# Fitting a helical minibinder to Negativicutes Hsp90

This site on the molecular chaperone Hsp90 from Negativicutes poses a mixed chemical problem. A binder must cover a nonpolar patch of leucine, methionine and phenylalanine while accommodating the lysines, acidic groups and exposed backbone nearby.

Target sequence: MTRKDMEKVVQDMIAAKSCYPVLRARGEEWLNAGDTDTEEAAWKKLVAQAKVDIMPIDDLISFAASETGAKVLGKEGAEMLLKHAQAIKAQGAEYCDCPACKGAAIVIEYENLYD

Starting binder, 65 residues: QSSEERYRLMTAFFSELEKNLKSPESVANRIADFLKNLSGPELEDYIMAFQEYRHMIAKIEARNQ

Co-folded model of the target and the binder:
Amino acid sequence: MTRKDMEKVVQDMIAAKSCYPVLRARGEEWLNAGDTDTEEAAWKKLVAQAKVDIMPIDDLISFAASETGAKVLGKEGAEMLLKHAQAIKAQGAEYCDCPACKGAAIVIEYENLYD
Amino acid sequence: QSSEERYRLMTAFFSELEKNLKSPESVANRIADFLKNLSGPELEDYIMAFQEYRHMIAKIEARNQ
């Protein structure tokens, strides 16, 4: 994994509709810190935020199946989310497959980019 | 409603809700009411709503520690 490869990953992640504002900001800070002495520090902050925001697939399923999930999303919304989450888990997903979580998983996998 | 319009409405709603987090039940009720009145919500909208719910609950719980 090169910095250029990771730049593409982070760009796609922060462009995602579901990307949380703080995670987007950390991604932007890292992208802008290229070729500066703050680059590694910005990366560590981005990794830390990705770990906070990433959604494990079992958490998604548990919420979508819960009374709280049906209350918050409505019955139809909760059923739609549950069906989707179960399908991707059956295909091997460890996390939600939204673009923000796809990017976050890669960021976390390569957290030692500067080692 | 277009996908872009829903995203703007979602973003504005959650930004405002985060300014005055009262309780997990209040957050759930506010989000439920918002989604009920949103035209044509899609899978990605429900994912965002859950992510925001999870974040706001965690923030309330951290405040109480």

All structures and outcomes here are computed rather than measured, so every effect on binding is a prediction.

At the start, binder helix 1 meets target K17, helix 2 meets target K71, V72 and L73, and helix 3 covers the patch around target M55, F63 and L81. Each step makes one mutation in the incumbent, the best design so far.

## Step 1: R54M

Binder R54, in helix 3, hydrogen-bonds to the backbone of target I54. R54M versus the incumbent: far weaker predicted binding.

The variant has no reliably modelled pose. Methionine keeps much of arginine's length but has no side-chain donor, so the lost backbone bond is the likely cause. R54 stays.

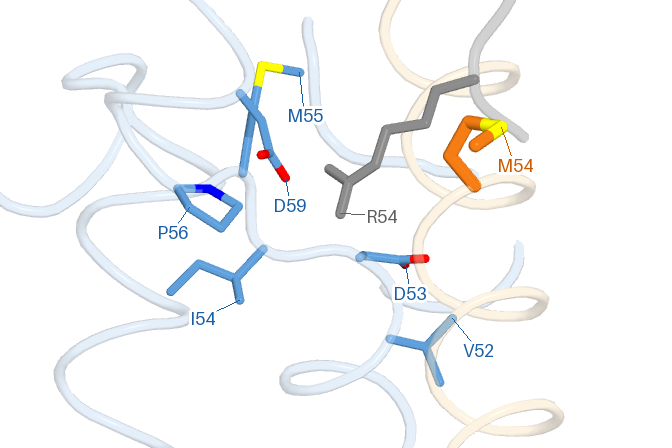
R54M overlaid on the incumbent's pose, with the old side chain in gray, the new one in orange and target residues, including V52, D53 and I54, in blue. In every panel, a dashed line is a polar contact in that particular model; a bond that most other predictions lack is treated as absent in the text.

## Step 2: I47W

Binder I47, in helix 3, rests against target L81 and C96. Taken alone, I47W is predicted to bind far less tightly than the incumbent.

No dependable bound arrangement emerges. An indole ring is probably too bulky for the space that isoleucine fills, and I47 is kept.

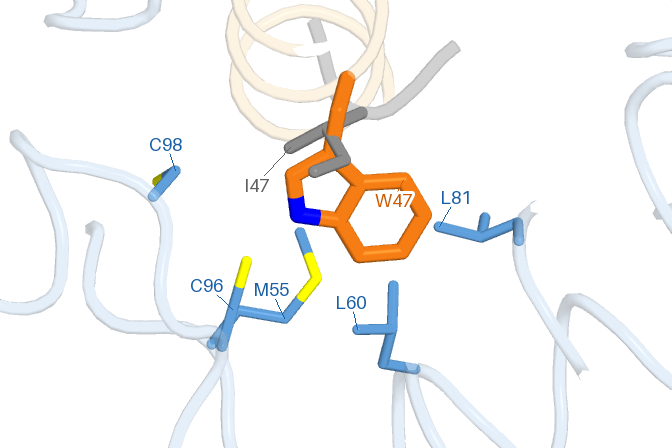
I47W overlaid on the incumbent's pose, among target M55, L81, C96 and C98.

## Step 3: Y46L

Binder Y46, in helix 3, lies across target L73, G77 and M80. The prediction for Y46L comes down to this: it binds much worse.

The binder's placement becomes uncertain. Glycine leaves a shallow spot on a helix that a flat ring can cover, and the shorter, branched leucine may be unable to do so. Y46 stays.

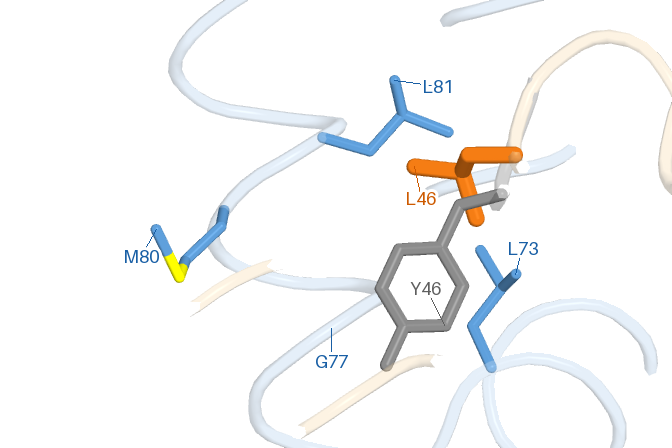
Y46L beside target L73, G77, M80 and L81.

## Step 4: I31H

Binder I31, in helix 2, contacts target V72. Bottom line on I31H: much poorer predicted binding.

There is no trustworthy pose to inspect. Plausibly, a polar imidazole gives up water beside the valine and gets no hydrogen bond in return. I31 is retained.

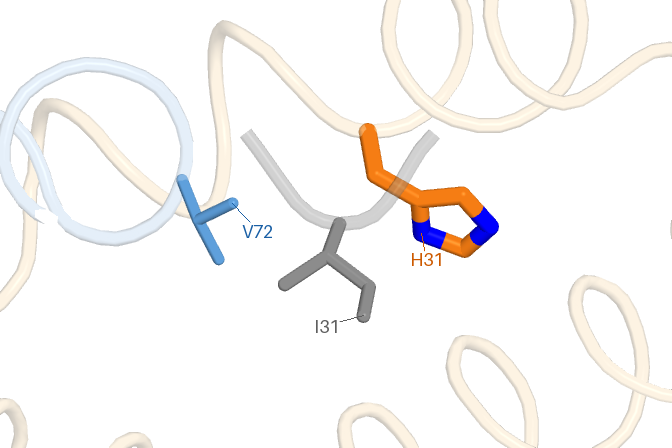
I31H overlaid on the incumbent's pose, next to target V72.

## Step 5: E44R

Binder E44, in helix 3, only grazes target K17. For the E44R variant, computed binding is far weaker than the incumbent's.

The complex cannot be modelled with confidence, and so faint an original contact does not explain the size of the loss. Repulsion between arginine and target K17, or simply added bulk, may contribute. E44 stays.

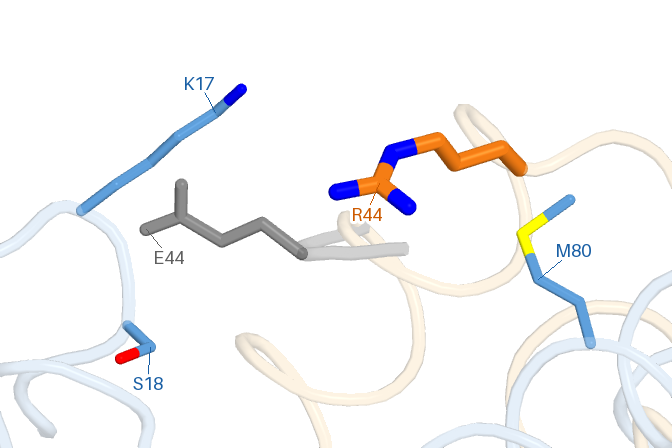
E44R overlaid on the incumbent's pose, near target K17, S18 and M80.

## Step 6: A28E

Binder A28, in helix 2, scarcely reaches target V72. The predicted binding outlook for A28E is positive, and the variant becomes the incumbent.

The glutamate lies against target T68, K71 and V72 and forms a salt bridge with K71. Elsewhere, binder E18 gains a hydrogen bond to target Y20 and binder H55 gains one to target D53, while binder Y53 loses contact with target V72. The longer side chain probably helps by covering surface that alanine cannot reach, though this step does not separate reach from charge.

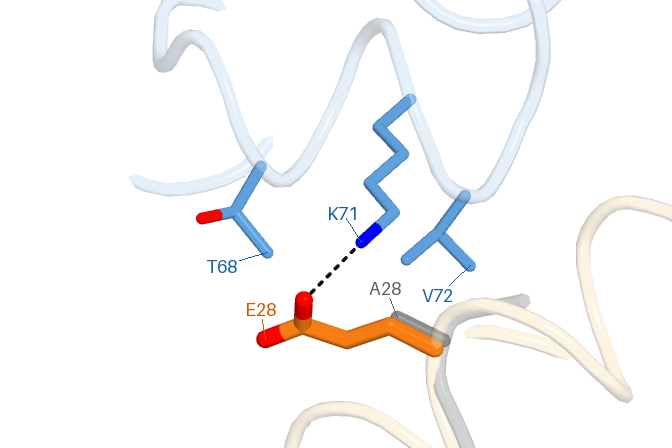
A28E with target T68, K71 and V72.

## Step 7: E52H

Binder E52, in helix 3, sits against target Y20. E52H versus the incumbent: stronger predicted binding. It is carried forward together with A28E.

Histidine keeps the Y20 contact and extends to target P21. Binder E44 also engages target S18, and binder I47 reaches target M55, although some contact with target D53 is lost. A ring plausibly suits a tyrosine and proline surface better than a carboxylate, which is costly to take out of water.

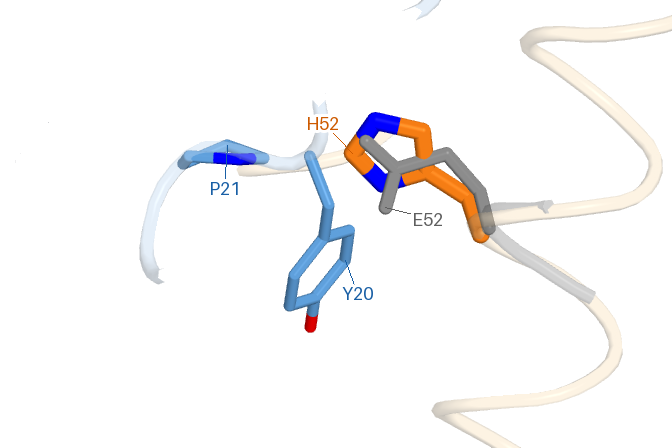
E52H with target Y20 and P21.

## Step 8: K59M

Binder K59, late in helix 3, brushes target Y20. Taken alone, K59M is expected to bind about as tightly as the incumbent.

Methionine makes the same marginal contact, and binder R54 adds a hydrogen bond to the backbone of target D53. The position seems too peripheral for a nonpolar side chain to pay off, and the incumbent stands.

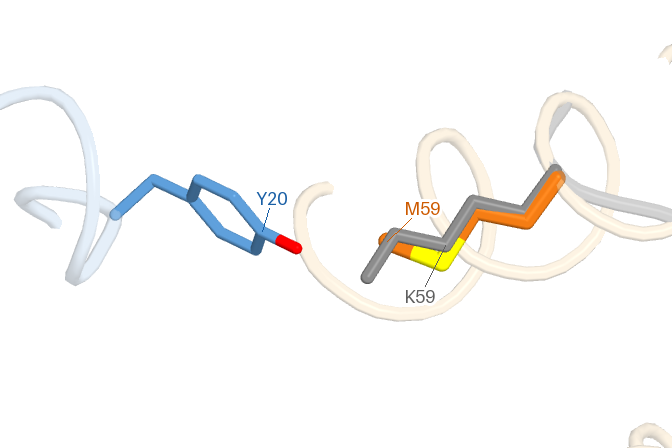
K59M near target Y20.

## Step 9: E44W

Binder E44 now lies against target K17 and S18, hydrogen-bonding to the serine's side chain and backbone. Put simply, E44W is predicted to bind much worse.

No reliable pose results. Tryptophan cannot accept hydrogen bonds as glutamate does, and like arginine it adds bulk while removing a negative charge near target K17. Any of these could matter, and E44 is kept.

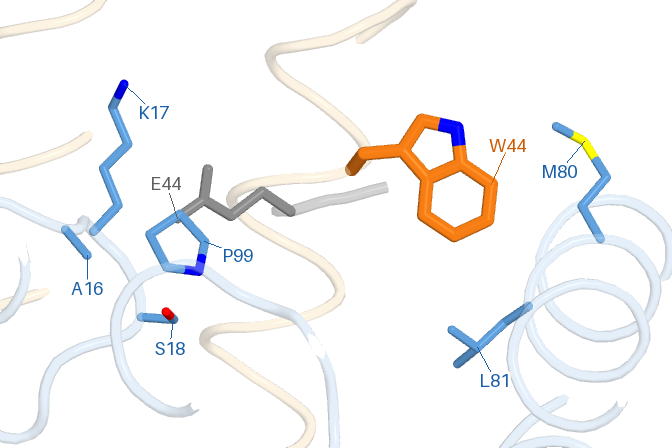
E44W among target A16, K17, S18, M80 and P99.

## Step 10: H55M

Binder H55, in helix 3, touches target Y20 and hydrogen-bonds to target D53. Bottom line on H55M: predicted binding is essentially unaffected.

The methionine gives up that bond but fits against target Y20, V52 and D53, while neighbouring contacts rearrange. Added packing appears to offset the lost polar interaction. The incumbent keeps H55.

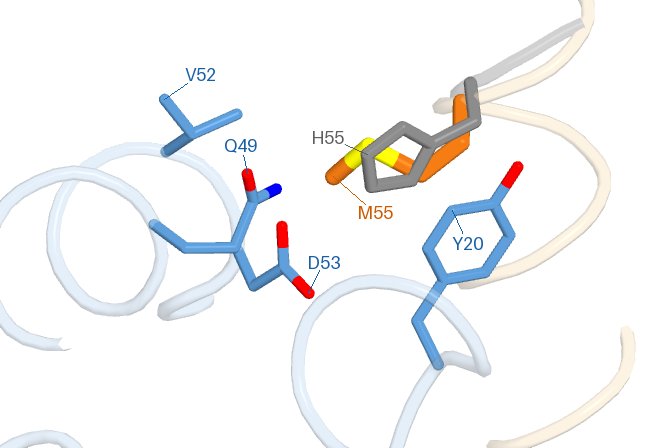
H55M with target Y20, Q49, V52 and D53.

## Step 11: L35K

Binder L35, in helix 2, meets target L73. When L35K is assessed, its modelled binding is far weaker than the incumbent's.

Lysine still touches target L73, but binder A32 comes away from target V72, among other shifts. The likely penalty is a charged amine beside nonpolar surface: a contact can persist and yet be chemically unsuitable. L35 stays.

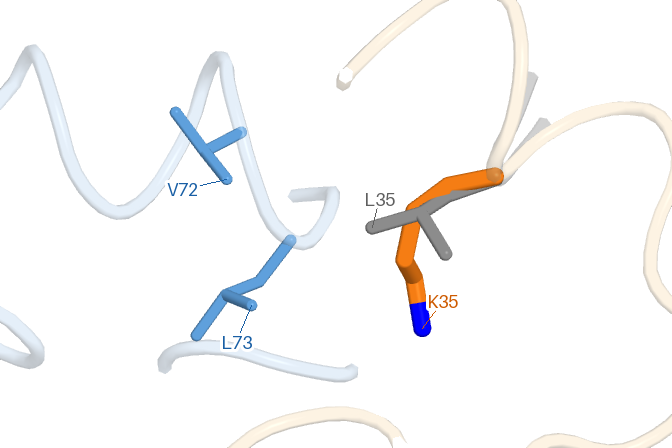
L35K beside target V72 and L73.

## Step 12: E28I

Binder E28 contacts target T68, K71 and V72, with a salt bridge to K71. The predicted binding outlook for E28I is neutral.

Isoleucine covers the same residues without the salt bridge, and binder N29 loses its hydrogen bond to target K71. This suggests that the earlier gain over alanine owes more to filling space than to pairing charges. E28 remains.

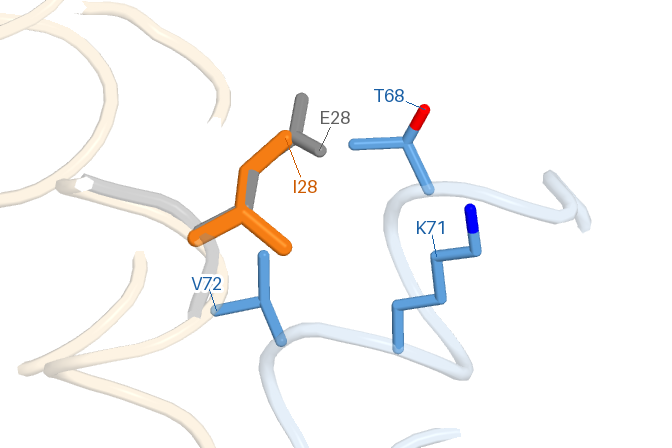
E28I with target T68, K71 and V72.

## Step 13: Y53R

In the incumbent, binder Y53 in helix 3 rests on target F63 and V72. Y53R versus the incumbent: far weaker computed binding.

The variant finds no convincing pose. Arginine probably fails to replace the ring's fit and brings a charge to a hydrophobic patch, so Y53 is kept.

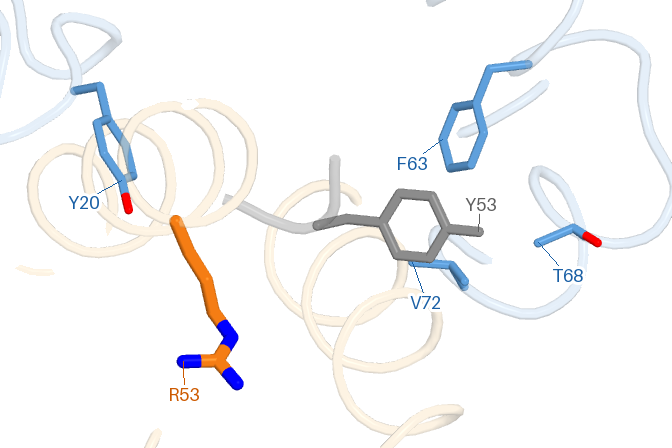
Y53R overlaid on the incumbent's pose, with target Y20, F63, T68 and V72.

## Step 14: H52W

Binder H52 lies against target Y20 and P21. Taken alone, H52W may well bind as tightly as the incumbent, according to the prediction.

Tryptophan touches the same residues, and binder R54 adds a bond to the backbone of target D53. Either ring seems adequate, with no reward for extra size; shedding glutamate's charge may also be what they share. H52 stays.

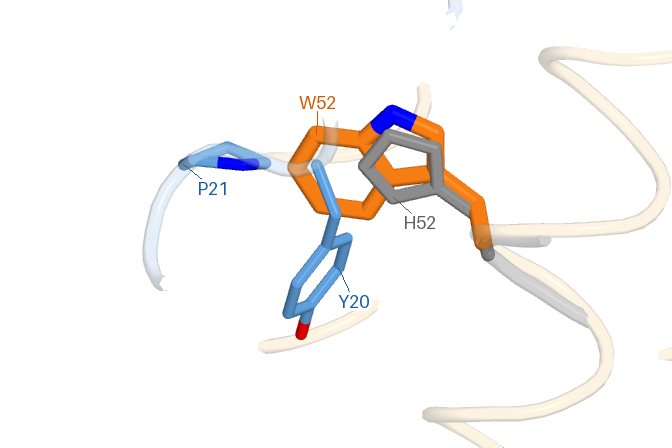
H52W with target Y20 and P21.

## Step 15: A32L

Binder A32, in helix 2, touches target V72. In short, A32L is predicted to bind about the same.

Leucine contacts target K71 and V72, and its backbone hydrogen-bonds to that of V72. Meanwhile binder E28 loses its hold on target T68 and K71, salt bridge included. The two binder positions may compete for the same surface, cancelling any gain. A32 is retained.

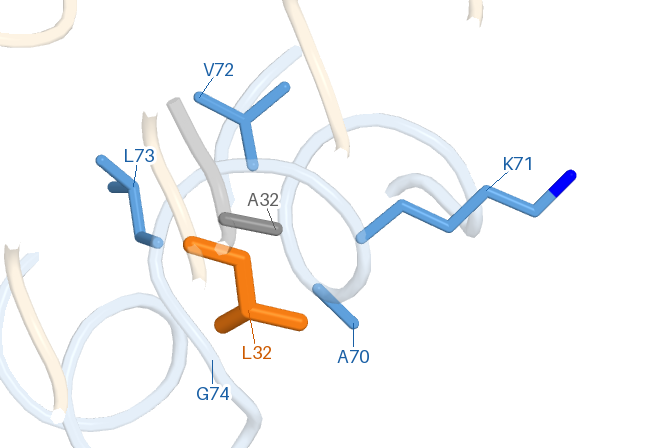
A32L beside target A70, K71, V72, L73 and G74.

## Step 16: N37T

Binder N37, in helix 2, has no lasting contact with the target. Bottom line on N37T: no appreciable change in predicted binding.

Threonine also stays clear of the target, which presumably explains the result. The bond from binder R54 to the backbone of target D53 appears again, without evident benefit. N37 stays.

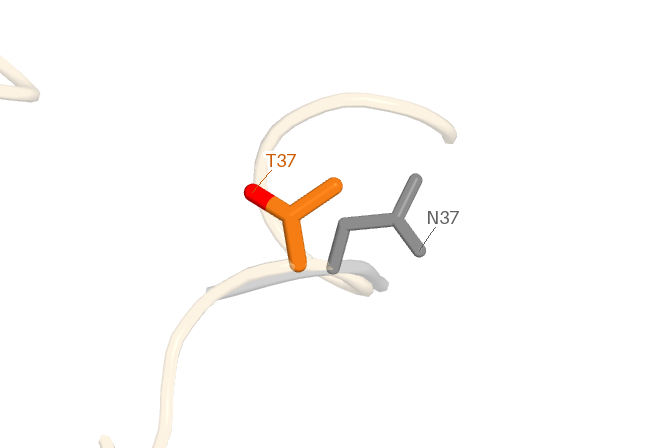
N37T, with no target residue close enough to be drawn.

## Step 17: Y46T

Binder Y46 spans target L73, G77 and M80. In the case of Y46T, predicted binding is far weaker than the incumbent's.

Threonine keeps target L73 and G77 but misses M80. Binder P41 picks up target E76 and G77, while binder A32 leaves target V72 and binder E44 loses contacts with target S18. As with leucine, a smaller side chain seems unable to stand in for the ring. Y46 is kept.

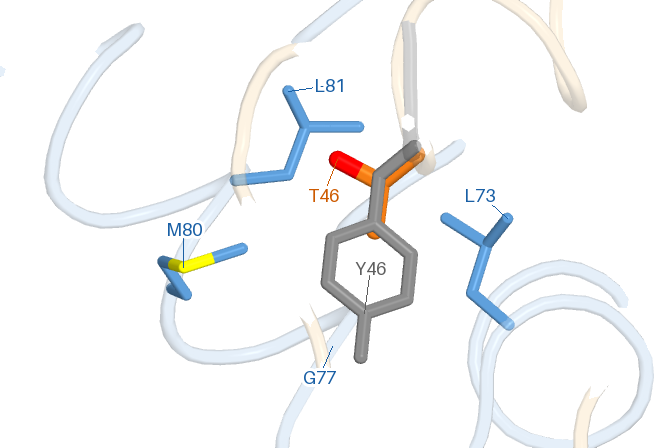
Y46T beside target L73, G77, M80 and L81.

## Step 18: K59I

Binder K59 makes only glancing contact with target Y20. The computed binding outlook for K59I is neutral.

Isoleucine has no persistent target contact. Among small shifts elsewhere, binder R54 trades its backbone partner at target V52 for D53. Together with K59M, this suggests that position 59 contributes little, and the incumbent is unchanged.

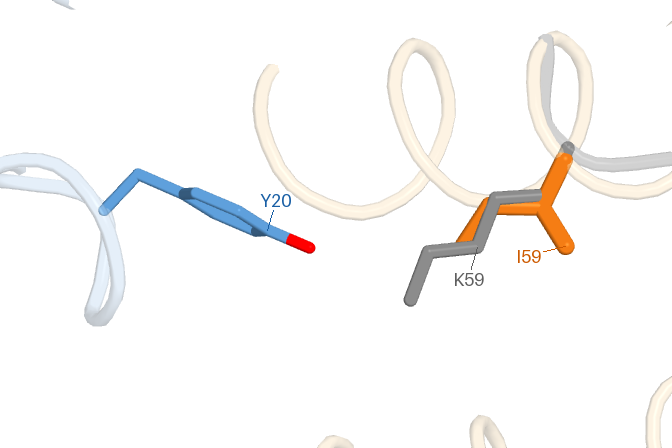
K59I near target Y20.

## Step 19: Y46G

Binder Y46 covers target L73, G77 and M80, and glycine removes its side chain altogether. The upshot for Y46G is much worse predicted binding.

The bound pose is no longer well defined. Glycine may loosen helix 3, but the missing ring is the simplest explanation that also fits leucine and threonine. Y46 stays.

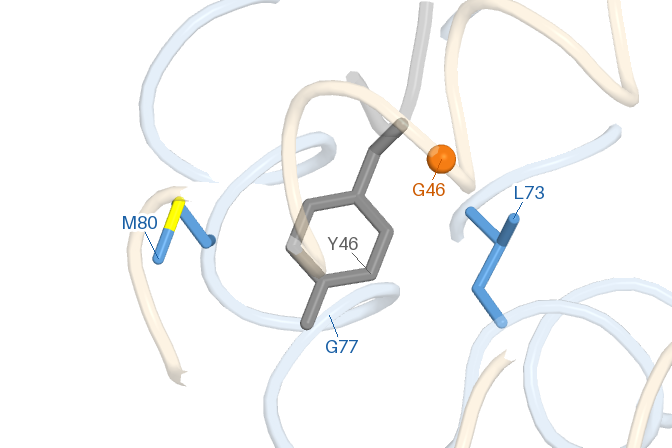
Y46G overlaid on the incumbent's pose, with target L73, G77 and M80.

## The resulting design: A28E and E52H

The best design overall carries A28E and E52H. Its predicted binding is far better than that of the starting design, and its interface is modelled with confidence.

Final sequence: QSSEERYRLMTAFFSELEKNLKSPESVENRIADFLKNLSGPELEDYIMAFQHYRHMIAKIEARNQ

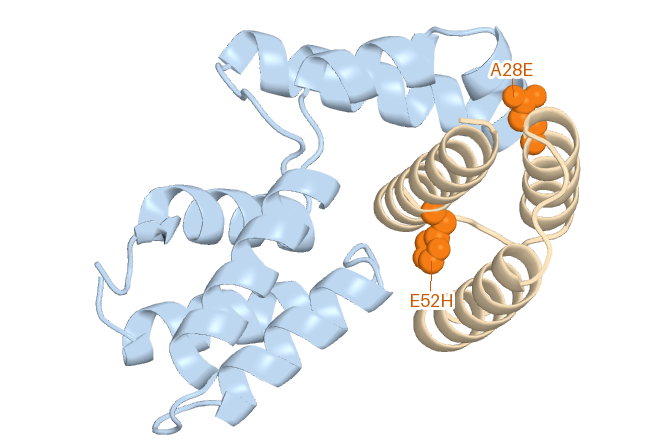
The whole final complex, with the target in pale blue, the binder in pale orange and the side chains of A28E and E52H as orange spheres.

## What this target wants from a binder

The predictions favor a closely fitted nonpolar core on helices 2 and 3. Binder position 46 prefers tyrosine, which reaches across target L73, G77 and M80, to every smaller residue tried. Position 47 prefers isoleucine to a bulky indole, and binder I31, L35 and Y53 suit the hydrophobic surface of target F63, V72 and L73. Binder L43 and F50 also lie in this core, but their importance is untested.

Among the polar positions, the predictions favor arginine at binder 54, donating hydrogen bonds to the backbone of target V52 and I54, and glutamate at binder 44, beside target K17 and S18.

The predicted gains come from extending modest contacts. Binder position 28 benefits from a side chain large enough to meet target T68, K71 and V72, whether glutamate or isoleucine. Position 52 benefits from a ring against target Y20 and P21, whether histidine or tryptophan. Binder positions 32, 37, 55 and 59 tolerate the mutations tried but gain nothing from them.

On these predictions, the changes to avoid in the binder are shrinking Y46, crowding position 47, putting polar or charged groups at 31, 35 or 53, removing the donor at 54, and replacing the acid at 44 with a bulky or positive side chain.